Engineer: Which surface of the target does this nanobody cover?

Analyst: The target is a CRM domain-containing protein, and the binder lies across a patch of strands with neighbouring loops and helix. Every structure and outcome here reflects a computed view of that interface, and none is a laboratory measurement.

Engineer: The target sequence is: MTDADLRAEAHDLDVTVWVGKGGIEPVIDECNDQLAARDLVKVKFLRAARGGTTVEDLAEDLAEATSADLIETRGNTAVLHR

The starting binder is: EVQLVESGGRLVRTGGSLRLSCAASGFTVSQTSNGWFRQAPGKEREVVAAISAGGGITTHASFVKGRFTISRDNAKNTVYLQMNSLKPEDTAVYYCAALLPTSGSSDDDQDYWGQGTQVTVSS

This is the structural model for those sequences.
Amino acid sequence: MTDADLRAEAHDLDVTVWVGKGGIEPVIDECNDQLAARDLVKVKFLRAARGGTTVEDLAEDLAEATSADLIETRGNTAVLHR
Amino acid sequence: EVQLVESGGRLVRTGGSLRLSCAASGFTVSQTSNGWFRQAPGKEREVVAAISAGGGITTHASFVKGRFTISRDNAKNTVYLQMNSLKPEDTAVYYCAALLPTSGSSDDDQDYWGQGTQVTVSS
Repeated sequence: MTDADLRAEAHDLDVTVWVGKGGIEPVIDECNDQLAARDLVKVKFLRAARGGTTVEDLAEDLAEATSADLIETRGNTAVLHR
Repeated sequence: EVQLVESGGRLVRTGGSLRLSCAASGFTVSQTSNGWFRQAPGKEREVVAAISAGGGITTHASFVKGRFTISRDNAKNTVYLQMNSLKPEDTAVYYCAALLPTSGSSDDDQDYWGQGTQVTVSS
């Protein structure tokens, strides 16, 4: 699957993981489970998660914690691929 | 007017079951990503489960895996949380939420929340 194919699929993907005030830690196991079952996972970072940081930083941290590649960030979402 | 109204919360014994309902109005739930969150006293609100806009993908937090199931009835415009094998640590206010695309913004969703329904699990 090419990078262009991954980005096109990511664009249409529904959000299935939500990050709230507790940050990424509560969702690491959930993201691992989804990445084991699916090629791509889209994560929404709610406003409470973004206090004092950025979506890009949170998304990079989550990708590292789940051993995944960060495909893109758009608005307040990010897409992970393993 | 966008509105989410949770119902079904009550006192149940450990090991019991309960189904929460989230009735939506002002939008079509099948066109949104929906979720259940909970907030126990003195704790932060945490994700419990989510369902994709297309309905093909459901997710559950690890602490409820195998016990809780999110589902959606598009004909009733309602999201459900089936809660089985309840434990005292499941005691919390449960909130329904939906992510709606903002008008004129391709990458931002507006999150909407209900007022919550109290679930209390006694030992």

Where do they meet?

Analyst: Numbering runs sequentially along each chain, with no antibody scheme. Binder Ser33, Phe37, Ala97 and Leu99 surround target Trp18. CDR2 meets target Asp14, Thr16, Glu30 and Arg38, while CDR3 reaches target Lys44 and Arg74. Each design is compared with the parent, meaning the best binder so far.

Engineer: Does G35S/D111N reduce the binder's hold on the target?

Analyst: Yes, the predicted hold is reduced. Binder Gly35 in CDR1 only grazes target Trp18, and Asp111 in CDR3 has no consistent partner. The edited binder cannot be placed reliably, so its contacts are unknown, and neither edit can be singled out. The starting binder remains the parent.

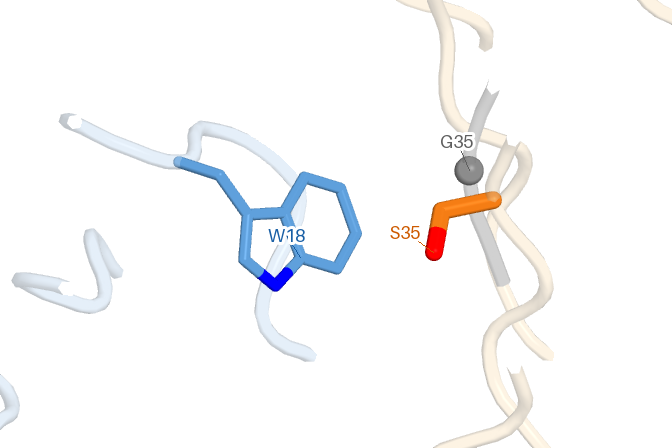
G35S beside target Trp18, with the old side chain in gray, the new one in orange and the target in blue. In every panel, a dashed line is a polar contact in that particular model; the discussion ignores those that don't recur across predictions.

Engineer: Tighter or looser binding after S52F/D109Y?

Analyst: Tighter, as modelled. In CDR2, Ser52 only brushes target Asp14, Val15 and Thr16, whereas Phe52 rests against the whole stretch from Val15 to Trp18. The ring plausibly buries this largely nonpolar surface. In CDR3, Asp109's backbone hydrogen bond to target Lys44 gives way to tyrosine packing against that lysine.

Elsewhere, salt bridges join binder Glu44 to target Lys21 and binder Asp111 to target Arg47, while binder Thr59 loses its hydrogen bond to the target backbone, among other shifts. The credit cannot be divided, and both edits carry forward.

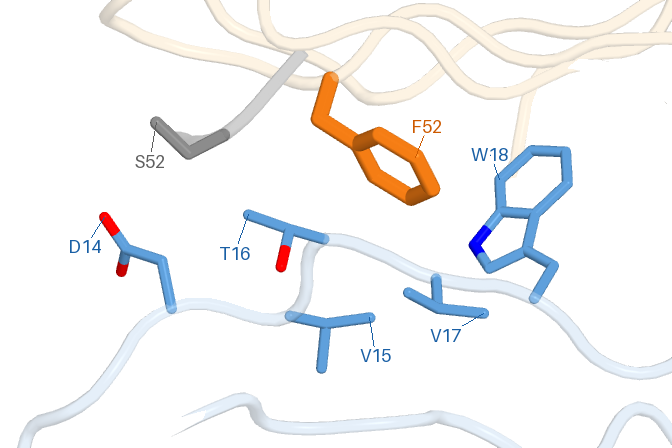
S52F with target Asp14, Val15, Thr16, Val17 and Trp18.

Engineer: What consequence does T59Q/P101E have for binding?

Analyst: Predicted binding becomes stronger. Thr59 in CDR2 lies against target Val17 and Glu30. The longer glutamine keeps both, reaches target Trp18 and hydrogen bonds to its backbone. Pro101 in CDR3 has no regular contact, but Glu101 forms a salt bridge with target Lys44. Either gain could account for the result, and both edits join the parent.

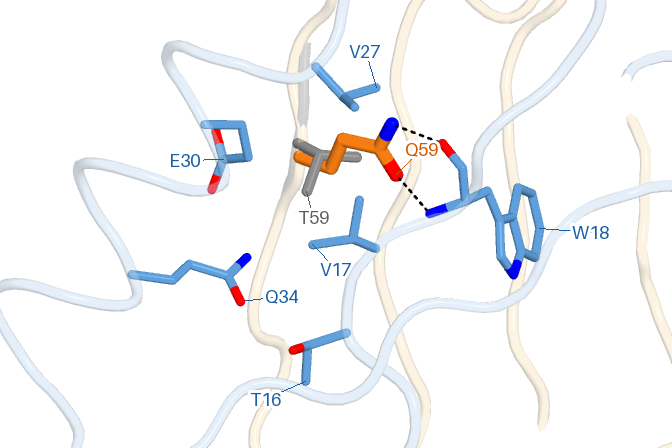
T59Q among target residues including Val17, Trp18 and Glu30.

Engineer: What does F52Q/Q59S do to affinity?

Analyst: It sharply lowers the expected affinity. No dependable bound arrangement emerges. I infer that glutamine is a poor substitute for binder Phe52's ring along target Val15 to Trp18, or that serine cannot reach the backbone that binder Gln59 bonds to, or both. The parent stands.

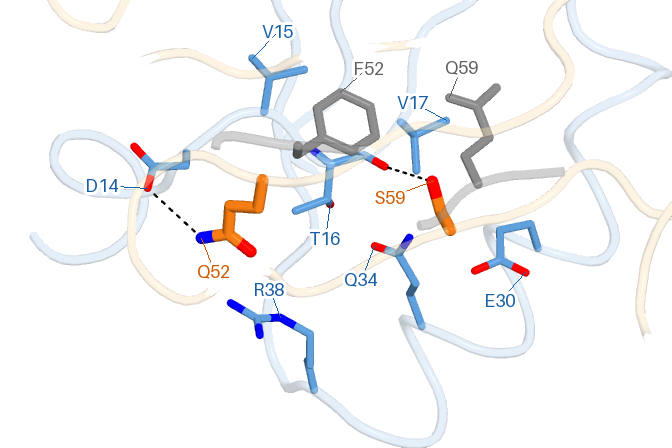
F52Q/Q59S with target residues including Val15, Thr16, Val17 and Glu30.

Engineer: Before I put G35F on the order sheet, does it hurt binding?

Analyst: Yes, predicted binding suffers badly, so leave it off. Binder Gly35 sits at the fringe of target Trp18, and with phenylalanine there the complex has no convincing geometry. Glycine probably leaves room for the tryptophan and the binder residues around it. That would also fit the earlier loss involving serine.

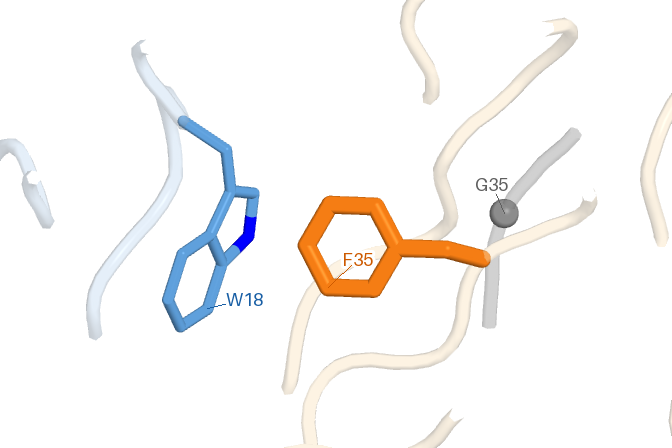
G35F next to target Trp18.

Engineer: After A50S/D107A, does the binder attach better than before?

Analyst: No, it is predicted to attach far less well. In the parent, Ala50 in CDR2 presses on target Trp18, and Asp107 in CDR3 sits against target Gly75. This design has no trustworthy placement. A hydroxyl beside the tryptophan may be costly to bury, or trimming the aspartate may unsettle CDR3. Neither edit is kept.

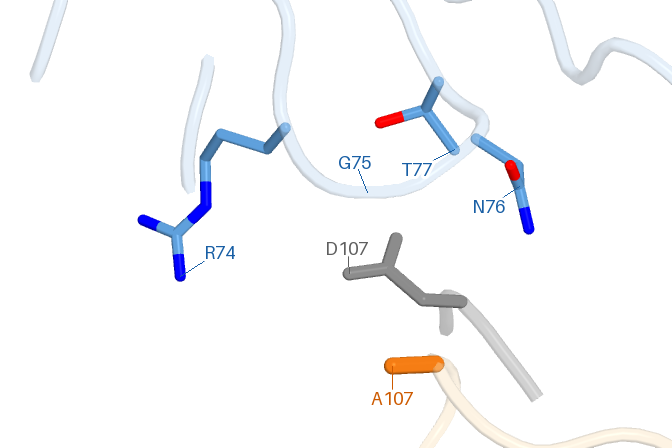
D107A, laid onto the parent's pose, with target Arg74, Gly75, Asn76 and Thr77.

Engineer: Does N34T weaken the hold on the target?

Analyst: No, the computed hold becomes firmer. This CDR1 position only skims target Trp18, whether it is asparagine or threonine, so the contacts don't explain the gain. Threonine's preference for strand conformations might steady the binder locally, but that is conjecture. N34T carries forward.

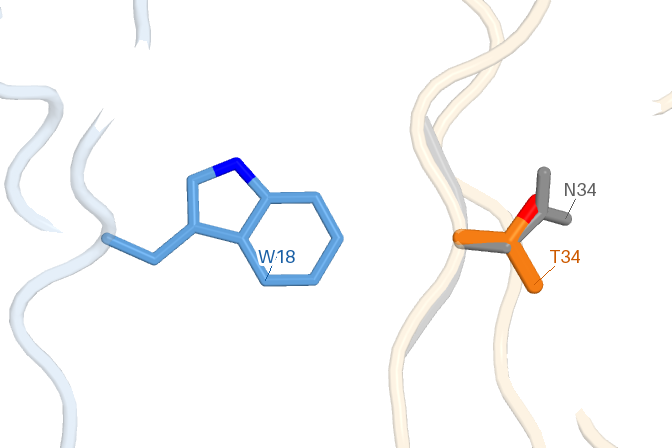
N34T near target Trp18.

Engineer: Is binding tighter or looser with S106E?

Analyst: Neither, really, in the prediction. Ser106 in CDR3 hydrogen bonds through its backbone to target Lys44. Glu106 instead lies against target Arg74 and Gly75, forming a salt bridge with the first and a hydrogen bond to the backbone of the second. It looks like an even trade, and the parent keeps serine.

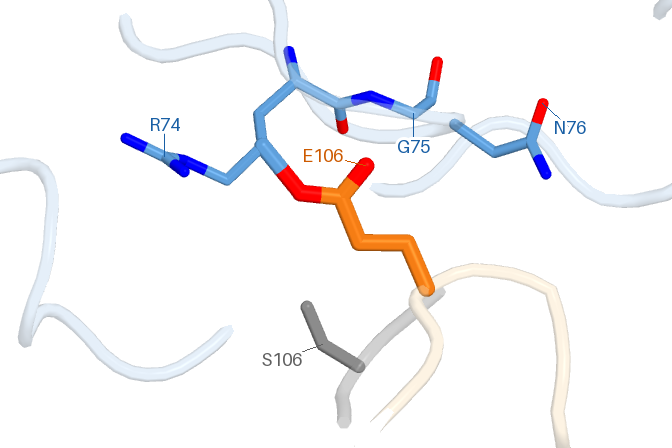
S106E, with the parent laid onto the new pose, beside target Arg74, Gly75 and Asn76.

Engineer: What follows for binding from T58H?

Analyst: Modelled binding becomes much weaker. Both side chains at this CDR2 position make only glancing contact with target Glu30 and Gln34. However, nearby binder His60 loses its backbone hydrogen bond to target Glu30. The bulkier ring may shift this segment against the target's helix. Thr58 stays.

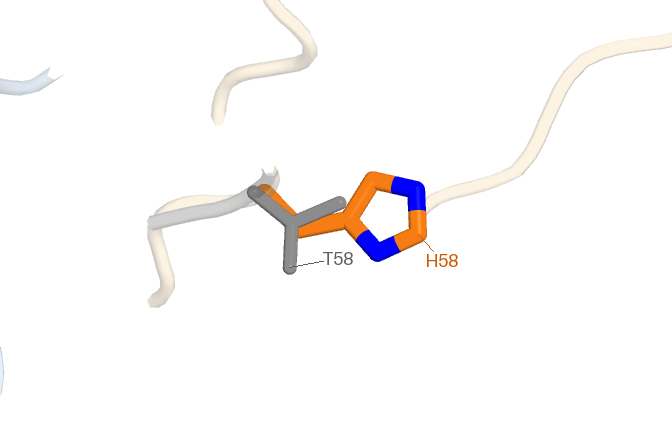
T58H, with no target residue close enough to be drawn.

Engineer: How does F52S/Q59T affect affinity?

Analyst: Predicted affinity drops steeply. These edits restore two starting residues. Binder Ser52 merely brushes target Asp14 and Thr16, and binder Thr59 meets target Gln34, so both positions give up Val17 and Trp18 on the target strand.

Some starting contacts return, including binder Ser33's hydrogen bond to the backbone of target Val15, but CDR3 loses hydrogen bonds to target Lys44 and Arg47. This suggests that Phe52 and Gln59, taken together, help seat the whole binder. The parent retains both.

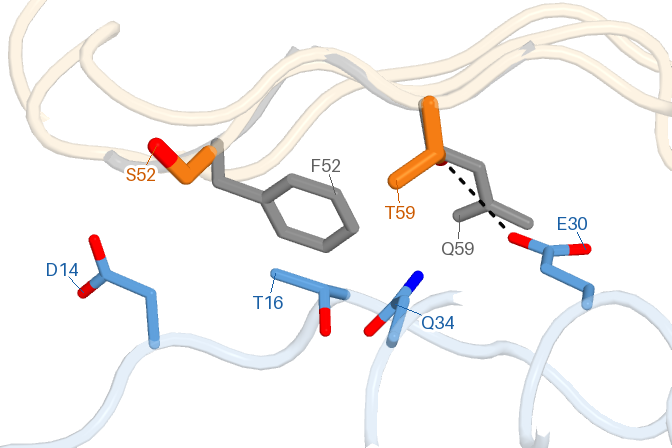
F52S/Q59T, with the parent laid onto the new pose, beside target Asp14, Thr16, Glu30 and Gln34.

Engineer: If I order S33R/L99F, does binding suffer?

Analyst: Yes, severely, according to the prediction. Ser33 in CDR1 and Leu99 in CDR3 both rest against target Trp18, and the edited binder finds no clear position. Both replacements are larger, so crowding is plausible, and arginine also brings positive charge toward a region containing target Lys44. The parent is unchanged.

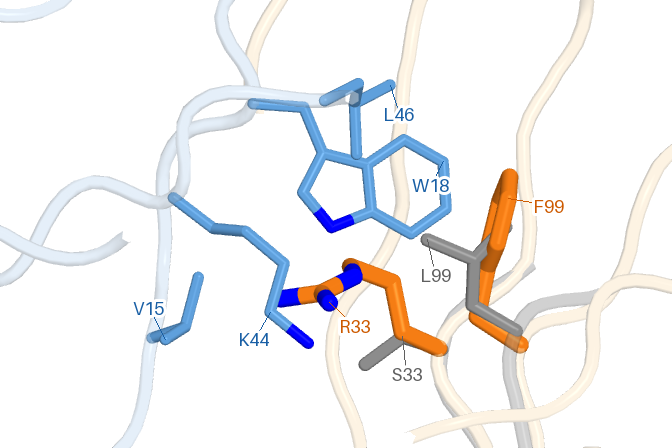
S33R/L99F, laid onto the parent's pose, with target Val15, Trp18, Lys44 and Leu46.

Engineer: Does the binder attach better with G35M/I57H?

Analyst: No, its expected attachment is much poorer, and the new contacts cannot be read with confidence. Methionine may fill the room that binder Gly35 seems to leave beside target Trp18. Ile57 in CDR2 lies against target Thr16 and Arg38, where a more polar histidine might also fit poorly. Both edits are dropped.

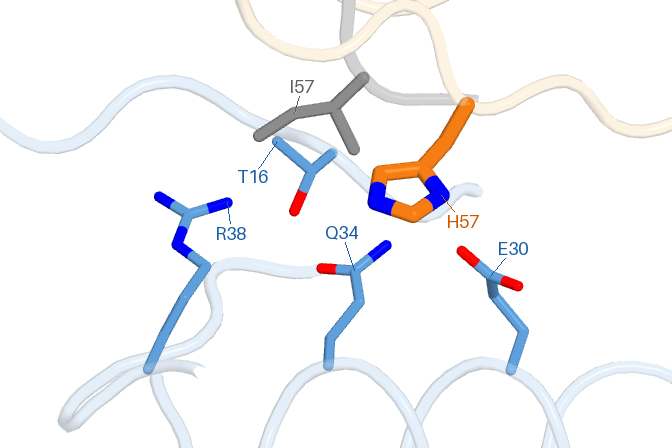
I57H with target Thr16, Glu30, Gln34 and Arg38.

Engineer: Does A50W/S106D loosen the binder's hold?

Analyst: Yes, the predicted hold is greatly reduced, with no credible complex to inspect. Binder Ala50 already touches target Trp18, so a tryptophan there may not fit. Binder Ser106 bonds to target Lys44, but its tolerance of glutamate makes A50W the likelier cause, without clearing aspartate. The parent stays.

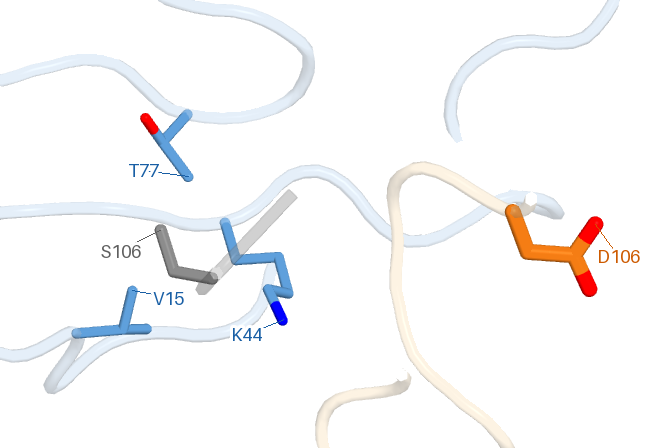
S106D, laid onto the parent's pose, with target Val15, Lys44 and Thr77.

Engineer: Tighter or looser after G55K?

Analyst: Tighter, by prediction. Neither glycine nor lysine at this CDR2 position makes a lasting target contact, so the contacts offer no explanation. Longer-range attraction to acidic target residues such as Asp14 is only a possibility. This design becomes the parent.

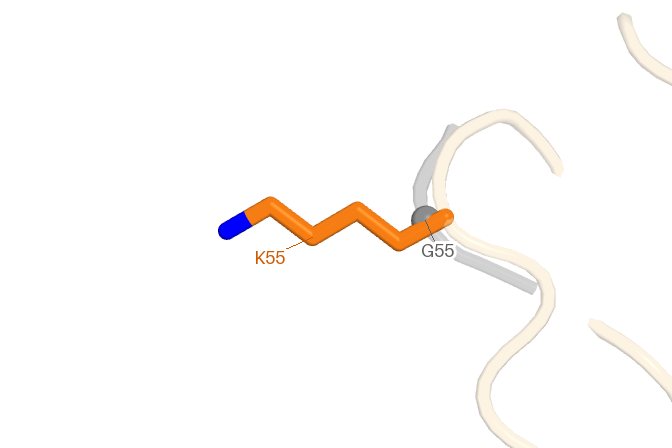
G55K, with no target residue near enough to appear.

Engineer: What is the consequence of L99V/Y109H?

Analyst: Computed binding becomes far weaker. Binder Val99 still touches target Trp18, though with a shorter side chain. Binder Tyr109 spans target Lys44, Leu46 and Arg47 and hydrogen bonds to the Arg47 backbone, whereas His109 keeps only the packing against Arg47. That shrinking coverage is the more visible loss, but valine may contribute. Neither edit carries forward.

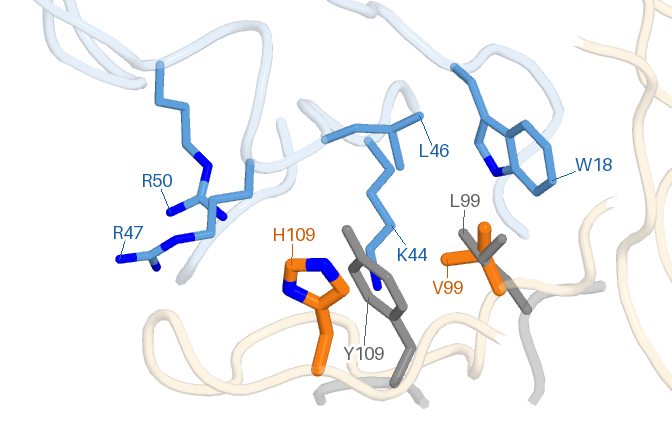
L99V/Y109H with target Trp18, Lys44, Leu46, Arg47 and Arg50.

Engineer: What does F52Y/Q59M do to the binder's affinity?

Analyst: It lowers predicted affinity a great deal, and the bound geometry becomes uncertain. Tyrosine adds a hydroxyl where binder Phe52 fits against target Val15 to Trp18. Methionine lacks the amide with which binder Gln59 can bond to the target's Trp18 backbone. Either could be responsible, and the parent is retained.

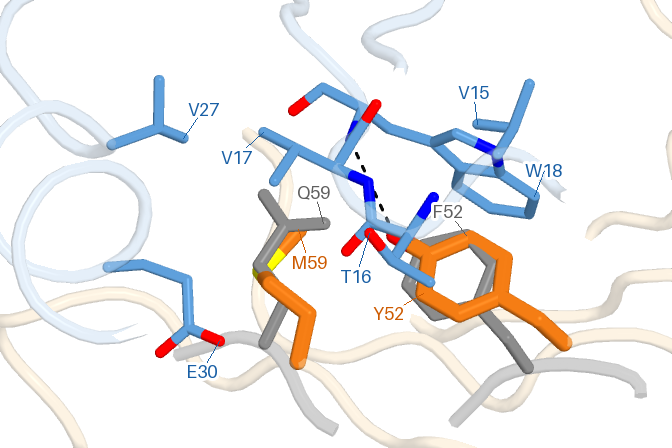
F52Y/Q59M with target Val15, Thr16, Val17, Trp18, Val27 and Glu30.

Engineer: Which design is best overall?

Analyst: The one carrying N34T/S52F/G55K/T59Q/P101E/D109Y. It is predicted to bind far better than the start, with a confidently modelled interface.

Its sequence is: EVQLVESGGRLVRTGGSLRLSCAASGFTVSQTSTGWFRQAPGKEREVVAAIFAGKGITQHASFVKGRFTISRDNAKNTVYLQMNSLKPEDTAVYYCAALLETSGSSDDYQDYWGQGTQVTVSS

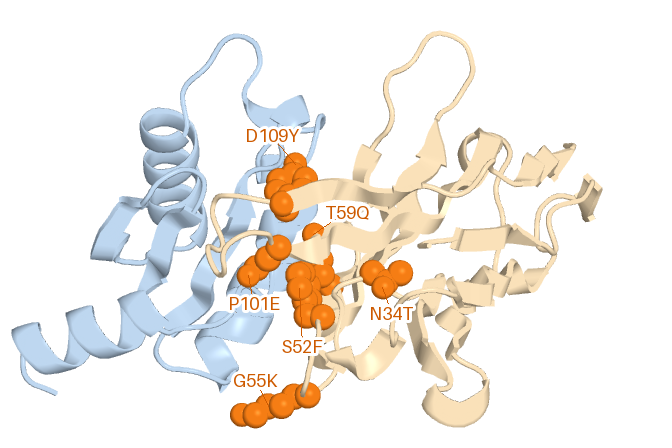
The whole final complex, with the target in pale blue, the binder in pale orange and side chains that differ from the start as orange spheres.

Engineer: So what does this target want from a binder?

Analyst: The predictions favor a close, mostly nonpolar enclosure for target Trp18. On the binder, that means small residues at Ser33, Gly35 and Ala50, hydrophobic ones at Phe37, Phe52 and Leu99, and an amide at Gln59 that reaches the target backbone.

Around that core, they favor a broad aromatic at binder Tyr109 and complementary charges: binder Glu44, Glu101, Asp111 and Lys65 pair with target Lys21, Lys44, Arg47 and Asp33, respectively. Binder His60 and Ser62 hydrogen bond to the target's helix. Binder Thr34 and Lys55 are also favored, for reasons the contacts leave open.

They disfavor bulk at binder position 35 and histidine at 58. On the evidence of paired edits, they also argue against enlarging 33 or 50, or replacing Phe52, Gln59, Leu99 or Tyr109, even with similar side chains.